# Fitting a minibinder to a Pseudoalteromonas core-binding domain

How does a small protein hold a surface where positive charges, hydrogen-bonding groups and greasy side chains lie close together? Each calls for a different chemical partner, and each partner must fit the space available. That is the problem posed by this core-binding (CB) domain-containing protein from Pseudoalteromonas.

Target sequence: MSYSPFLESVRVELRTKHYSPKTKKSYLYWIKGYILFNDKKYPDEMGNREIERFLNHLAVNRAVSAATQNQALCAIIFLYRFVIKRDIKGLNYSFSKRDIALPTVLSADEAYR

Starting binder, 76 residues: MLKLIRKEGDEALYYAKGESGIEYELIVMYSANTEKYVIEIYNLTDDDDSPDNVIVLAGFDSIEEAVEYAVKNYVR

All structures and binding effects described here are computed, not measured. Substitutions are always in the binder, and each variant is built on and compared with the incumbent, the best design so far.

## 1. V38E + D52Q

Does V38E + D52Q leave binding intact?

Result: No, it is predicted to impair binding severely. In the incumbent, Val38 on strand 4 rests against target Cys74, while loop residue Asp52 only grazes target Gln71. The variant has no reliable bound model. Putting a charge against a nonpolar patch is a plausible cause, but the substitutions are not tested separately.

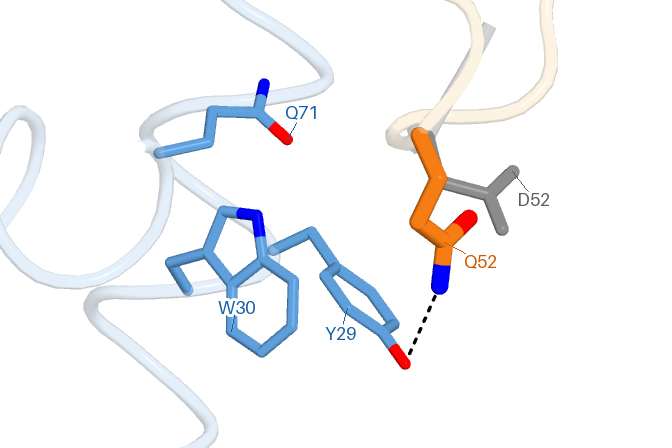
D52Q near target Tyr29, Trp30 and Gln71, with the old side chain gray, the new one orange and target residues blue. Dashes in these pictures mark polar contacts in a single prediction; only those that persist from model to model count as bonds in the text.

## 2. D49G + V56R

Should D49G + V56R go into affinity maturation?

Result: No, it seems to undermine predicted binding badly. Loop residue Asp49 forms a salt bridge with target Lys25, and Val56 on strand 5 lies against target Ala67 and Gln71. Glycine removes the acid, and arginine puts a long, charged chain in a small residue's place. Either could explain why the variant cannot be placed with confidence.

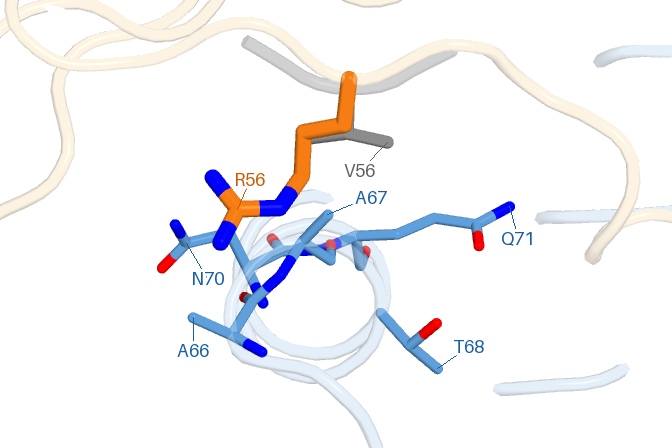
V56R laid onto the earlier pose, near target Ala67, Asn70 and Gln71.

## 3. M29Y + D49E

Does M29Y + D49E favour or disfavour binding?

Result: It disfavours binding in the prediction. Met29 on strand 3 nestles against target Tyr27, Cys74 and Phe78, whereas tyrosine only skims Cys74, Ile77 and Arg81. Glu49 keeps the salt bridge to target Lys25, but the binder moves and its Tyr42 loses target Ser26. A rigid ring may fit less well than flexible methionine, though the longer acid could also contribute.

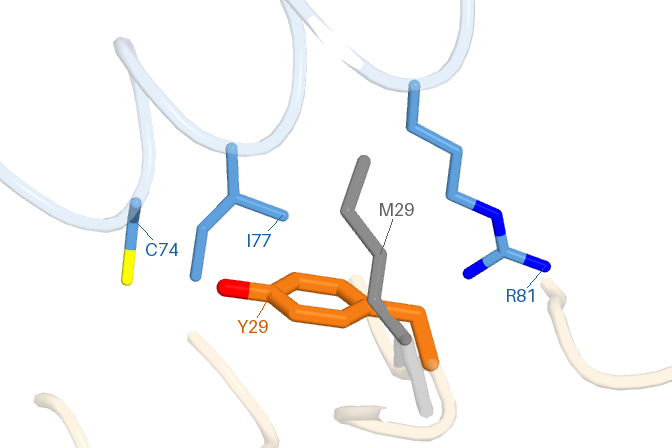
M29Y near target Cys74, Ile77 and Arg81, with the old binder laid onto the new pose.

## 4. L57Y

Is L57Y a better binder, a worse one, or equivalent?

Result: Equivalent, as modelled. Leu57 on strand 5 hardly reaches target Thr104. Tyrosine meets target Ala101, while the binder's Val56 loses contact with Gln71. The position appears to accept a ring without profiting from it, and the starting design remains the incumbent.

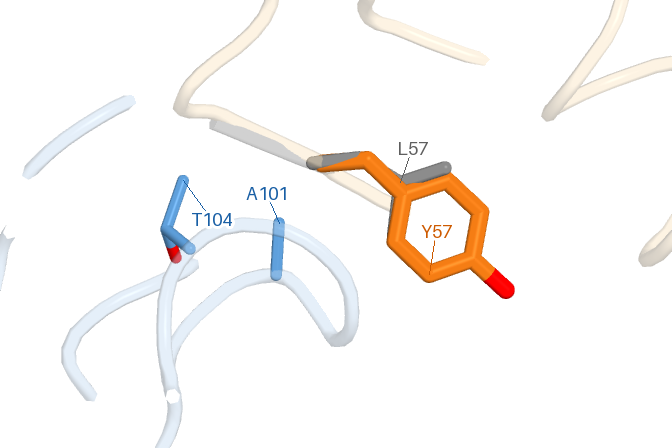
L57Y with target Ala101 and Thr104.

## 5. A58S

Does A58S improve binding, or is it a liability?

Result: It improves predicted binding and is carried forward. Ala58 on strand 5 brushes target Asn70, Thr104 and Val105, while serine has no lasting partner. Elsewhere, binder Val56 gains contact with target Asn70, and binder Glu25 loses its packing against Tyr19. These changes do not clearly explain the gain.

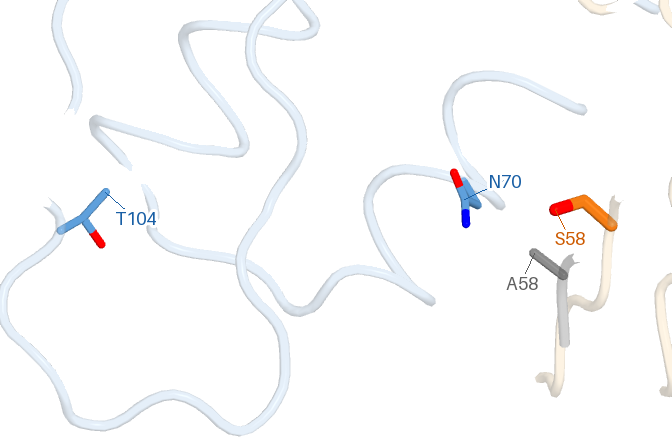
A58S with target Asn70 and Thr104.

## 6. R6K

Would R6K hurt the binder's grip?

Result: Yes, it is expected to weaken binding. Arg6 on strand 1 lies along target Lys17 and hydrogen-bonds to its backbone, despite their like charges. Lysine bonds to the backbone of target Thr16 instead and loses that packing. The charge is unchanged, so arginine's reach and broad guanidinium group probably matter.

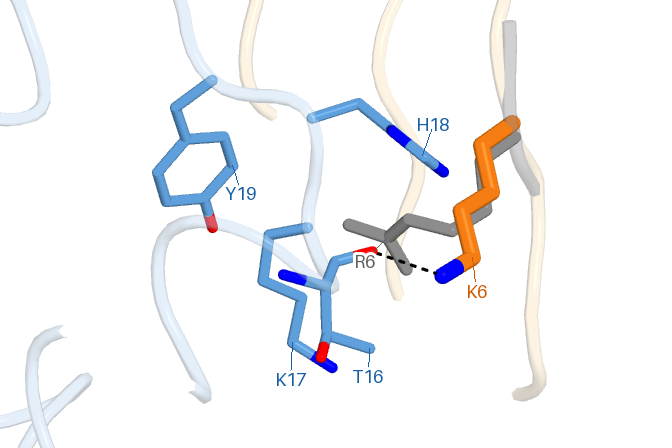
R6K with target Thr16, Lys17, His18 and Tyr19.

## 7. Y42D

Does Y42D leave binding intact?

Result: No, the predicted damage is large. Tyr42 on strand 4 lies against target Lys22 and Thr23 and hydrogen-bonds to Gln71. Aspartate gains a salt bridge to Lys22 and a hydrogen bond to Thr23, but gives up Gln71, and binder Pro51 loses its backbone bond to target Ser26. A new charge pair apparently cannot replace the ring's bulk and reach.

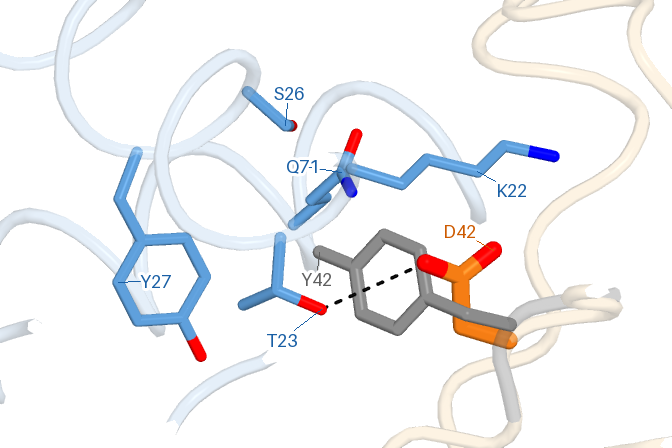
Y42D with target Lys22, Thr23, Ser26, Tyr27 and Gln71.

## 8. I27E

Should I27E go into affinity maturation?

Result: No, predicted binding falls sharply, and no dependable bound model emerges. Ile27 on strand 3 sits against target Tyr19 and Thr23. Glutamate probably suits this spot poorly because it lacks isoleucine's branched shape and would have to shed water from its charge.

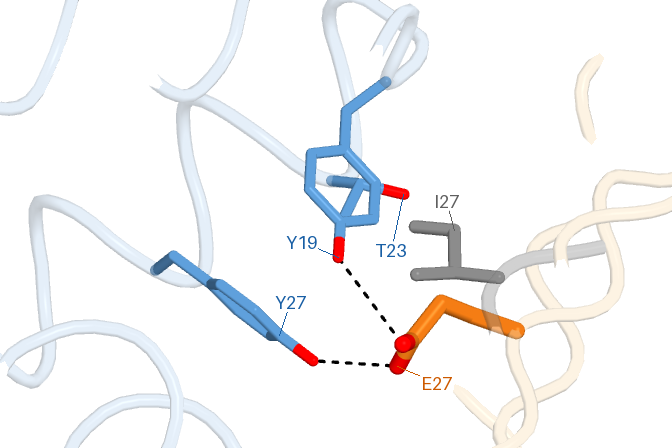
I27E with target Tyr19, Thr23 and Tyr27.

## 9. E11D

Does E11D favour or disfavour binding?

Result: Neither, by prediction, so Glu11 stays. From strand 2, it forms a salt bridge with target Lys17 and touches Phe82. The shorter aspartate keeps Phe82 but pairs with target Arg81, which binder Asp10 gives up. The charge pairs at this edge seem able to rearrange at little cost.

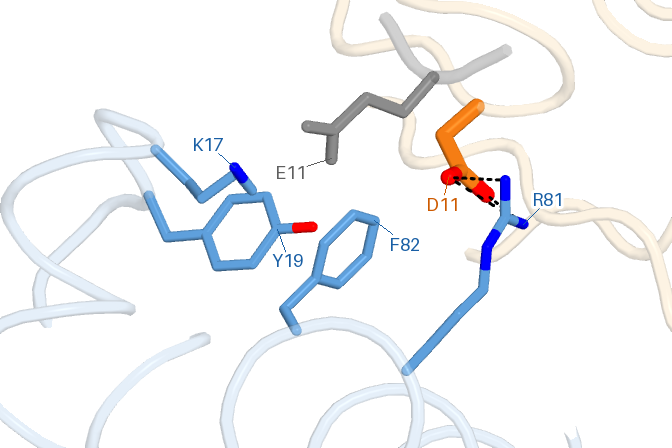
E11D with target Lys17, Tyr19, Arg81 and Phe82.

## 10. N33F

Is N33F a better binder, a worse one, or equivalent?

Result: Better, as modelled, and it becomes the incumbent. Loop residue Asn33 hydrogen-bonds to the backbone of target Gly90 and Leu91. Phenylalanine trades those bonds for contact with target Leu73, Ile77, Ile88, Lys89, Leu91 and Phe95, keeping the main-chain bond to Ile88. Binder Met29 and Val38 also gain packing. Filling this largely hydrophobic pocket plausibly helps in this design.

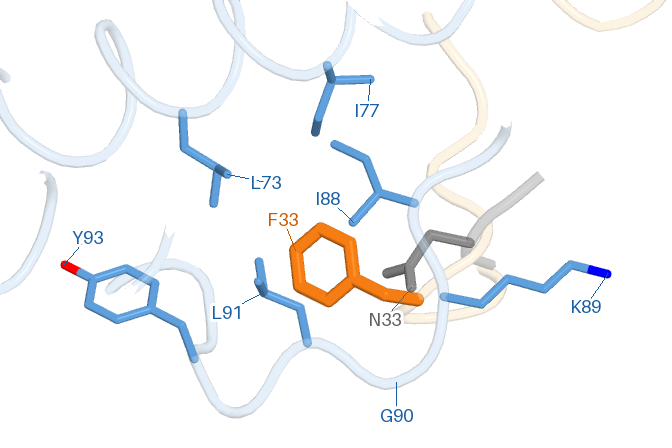
N33F with target Leu73, Ile77, Ile88, Lys89 and Leu91.

## 11. I27M

Does I27M improve binding, or is it a liability?

Result: It is a serious predicted liability. Methionine touches target Tyr19 and Thr23 just as isoleucine does, so the contacts do not explain the drop. Taken with I27E, this suggests that being hydrophobic is not enough. Isoleucine's compact, beta-branched shape may fit better or steady the strand.

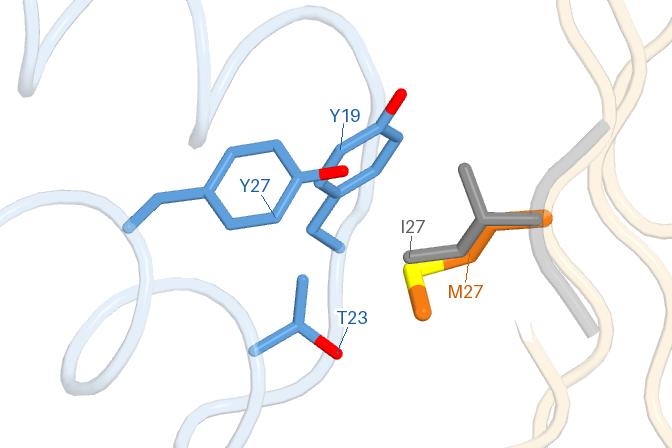
I27M with target Tyr19, Thr23 and Tyr27.

## 12. E40Q + S58A

Would E40Q + S58A hurt the binder's grip?

Result: No, it is predicted to improve it, and both substitutions are carried forward. Glu40 on strand 4 hydrogen-bonds to target Tyr27 and lies against Tyr27 and Cys74. Glutamine keeps all this and adds a bond to Gln71. Position 58 returns to alanine, touching target Phe95 as serine does by this stage. A neutral amide that both donates and accepts hydrogen bonds may suit the site, but the credit belongs to the pair.

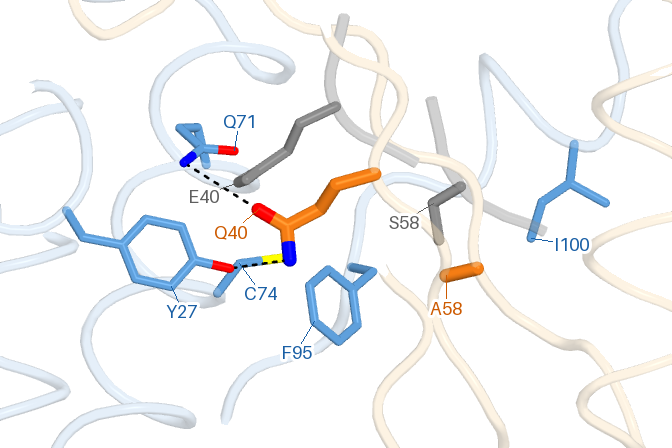
E40Q + S58A with target Tyr27, Gln71, Cys74 and Phe95.

## 13. E11V + E19Q

Does E11V + E19Q leave binding intact?

Result: Yes, predicted binding is essentially untouched, and the incumbent stays. Val11 keeps contact with target Phe82 but loses the salt bridge to Lys17. Binder position 19, in a loop, has no lasting partner in either form. The binder resettles, with its Glu8 reaching target Arg81 and Phe82. Again, the Lys17 bridge looks dispensable.

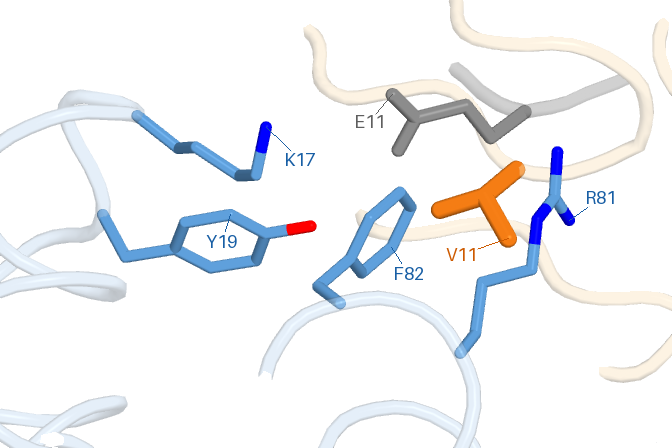
E11V with target Lys17, Tyr19, Arg81 and Phe82.

## 14. F33N

Should F33N go into affinity maturation?

Result: Optional, since predicted binding seems unaffected; Phe33 is retained. Asparagine gives up most of the pocket contacts but hydrogen-bonds to the backbone of target Gly90, Leu91 and now Tyr93. That may compensate for the lost ring. The earlier advantage of phenylalanine therefore seems to depend on the surrounding design.

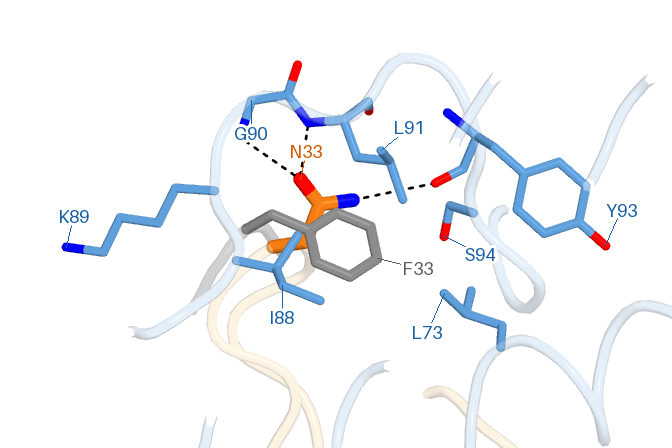
F33N with target Ile88, Gly90, Leu91 and Tyr93.

## 15. L13V

Does L13V favour or disfavour binding?

Result: It disfavours predicted binding. Leu13 on strand 2 spans target His18 and Tyr19, while valine reaches only Tyr19. Binder Met29 also loses target Phe78. The shorter side chain probably leaves this aromatic patch less well covered.

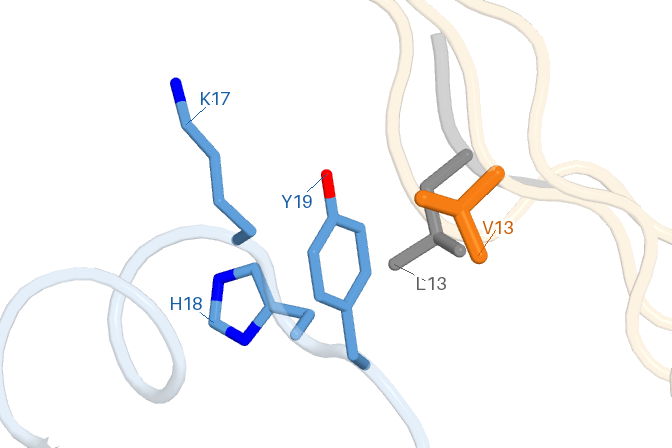
L13V with target Lys17, His18 and Tyr19.

## 16. D49H

Is D49H a better binder, a worse one, or equivalent?

Result: Worse, as modelled. Histidine touches target Lys22 and makes a backbone hydrogen bond to Lys25, but Asp49's salt bridge to Lys25 is gone and the binder sits differently. The acid may help hold this loop in place. D49E also fared worse despite keeping the bridge, but it came paired with M29Y.

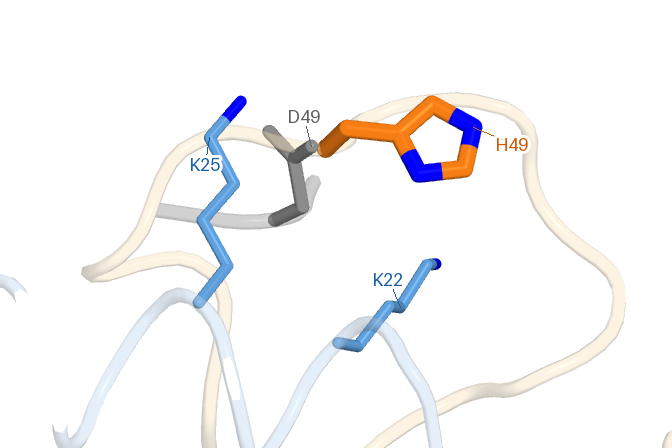
D49H with target Lys22 and Lys25.

## 17. D46S

Does D46S improve binding, or is it a liability?

Result: Neither; it is predicted to be neutral and is not adopted. Loop residue Asp46 holds target Lys22 through a salt bridge and a backbone hydrogen bond. Serine keeps only the backbone bond, while binder Pro51 and Asp52 gain backbone bonds to target Gln71. This acid appears less important than Asp49.

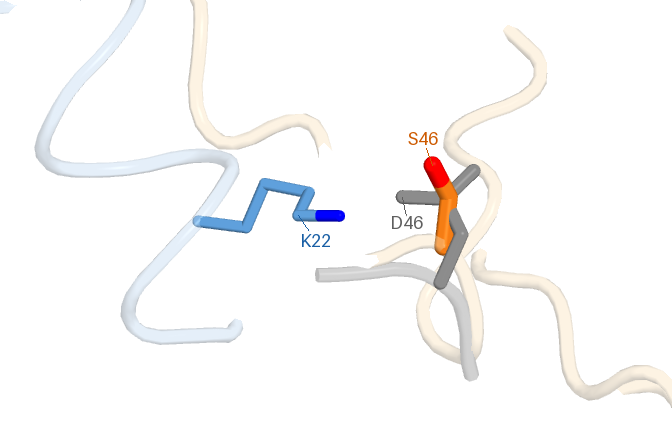
D46S with target Lys22.

## 18. Q40R + P51I

Would Q40R + P51I hurt the binder's grip?

Result: Yes, it is expected to weaken binding greatly. Arg40 still touches target Tyr27 but hydrogen-bonds to Thr23, abandoning glutamine's bonds to Tyr27 and Gln71. Loop residue Pro51 rests against target Ser26 and Tyr29, with backbone bonds to Ser26 and Trp30, whereas isoleucine makes no lasting contact. Crowding by arginine and loss of proline's rigid turn are both plausible causes.

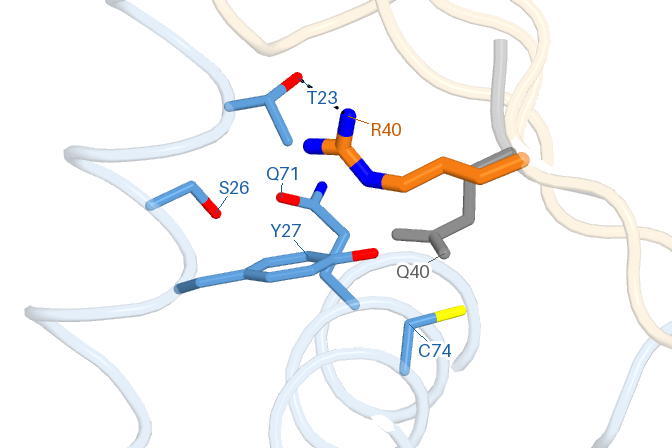
Q40R with target Thr23, Tyr27, Gln71 and Cys74.

## 19. S31N

Does S31N leave binding intact?

Result: No, it impairs predicted binding, and the incumbent stays. Ser31 on strand 3 lightly contacts target Ile77 and Phe95, while asparagine grazes Asn70 and Leu73. The binder moves, its Ala32 losing target Asp87 and its Phe33 losing Ile77. The larger amide may be hard to accommodate beside the pocket.

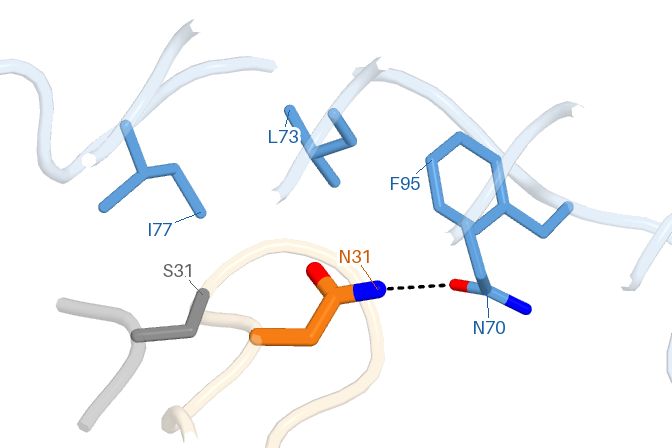
S31N with target Asn70, Leu73, Ile77 and Phe95.

## What this target wants

The best design is the variant from trial 12, which differs from the start by N33F + E40Q. It is predicted to bind far better than the starting design, with a confidently modelled interface.

Final binder: MLKLIRKEGDEALYYAKGESGIEYELIVMYSAFTEKYVIQIYNLTDDDDSPDNVIVLAGFDSIEEAVEYAVKNYVR

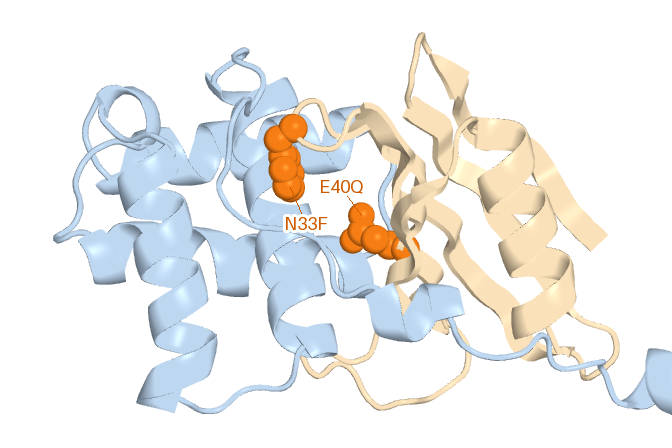
The final complex, with the target pale blue, the binder pale orange and side chains that differ from the start as orange spheres.

The predictions favour closely fitted side chains on the binder's strands: branched Ile27 against target Tyr19 and Thr23, full-length Leu13 across His18 and Tyr19, and aromatic Tyr42 spanning Lys22 to Gln71. They also favour binder Arg6 along target Lys17, an acid at position 49 facing Lys25, and a small residue at 31.

On evidence from paired substitutions only, they support keeping binder Met29 and Val38 near target Cys74, neutral Gln40 between Tyr27 and Gln71, Pro51 against Ser26 and Tyr29, and Val56 beside Gln71. Binder position 33 can use either phenylalanine in the hydrophobic pocket or asparagine along the target backbone, while positions 11, 46 and 57 tolerate the changes tried.

The predictions argue against putting charges at packed positions, trading a well-fitted ring for a salt bridge, and assuming that a chemically similar side chain will fit the same space.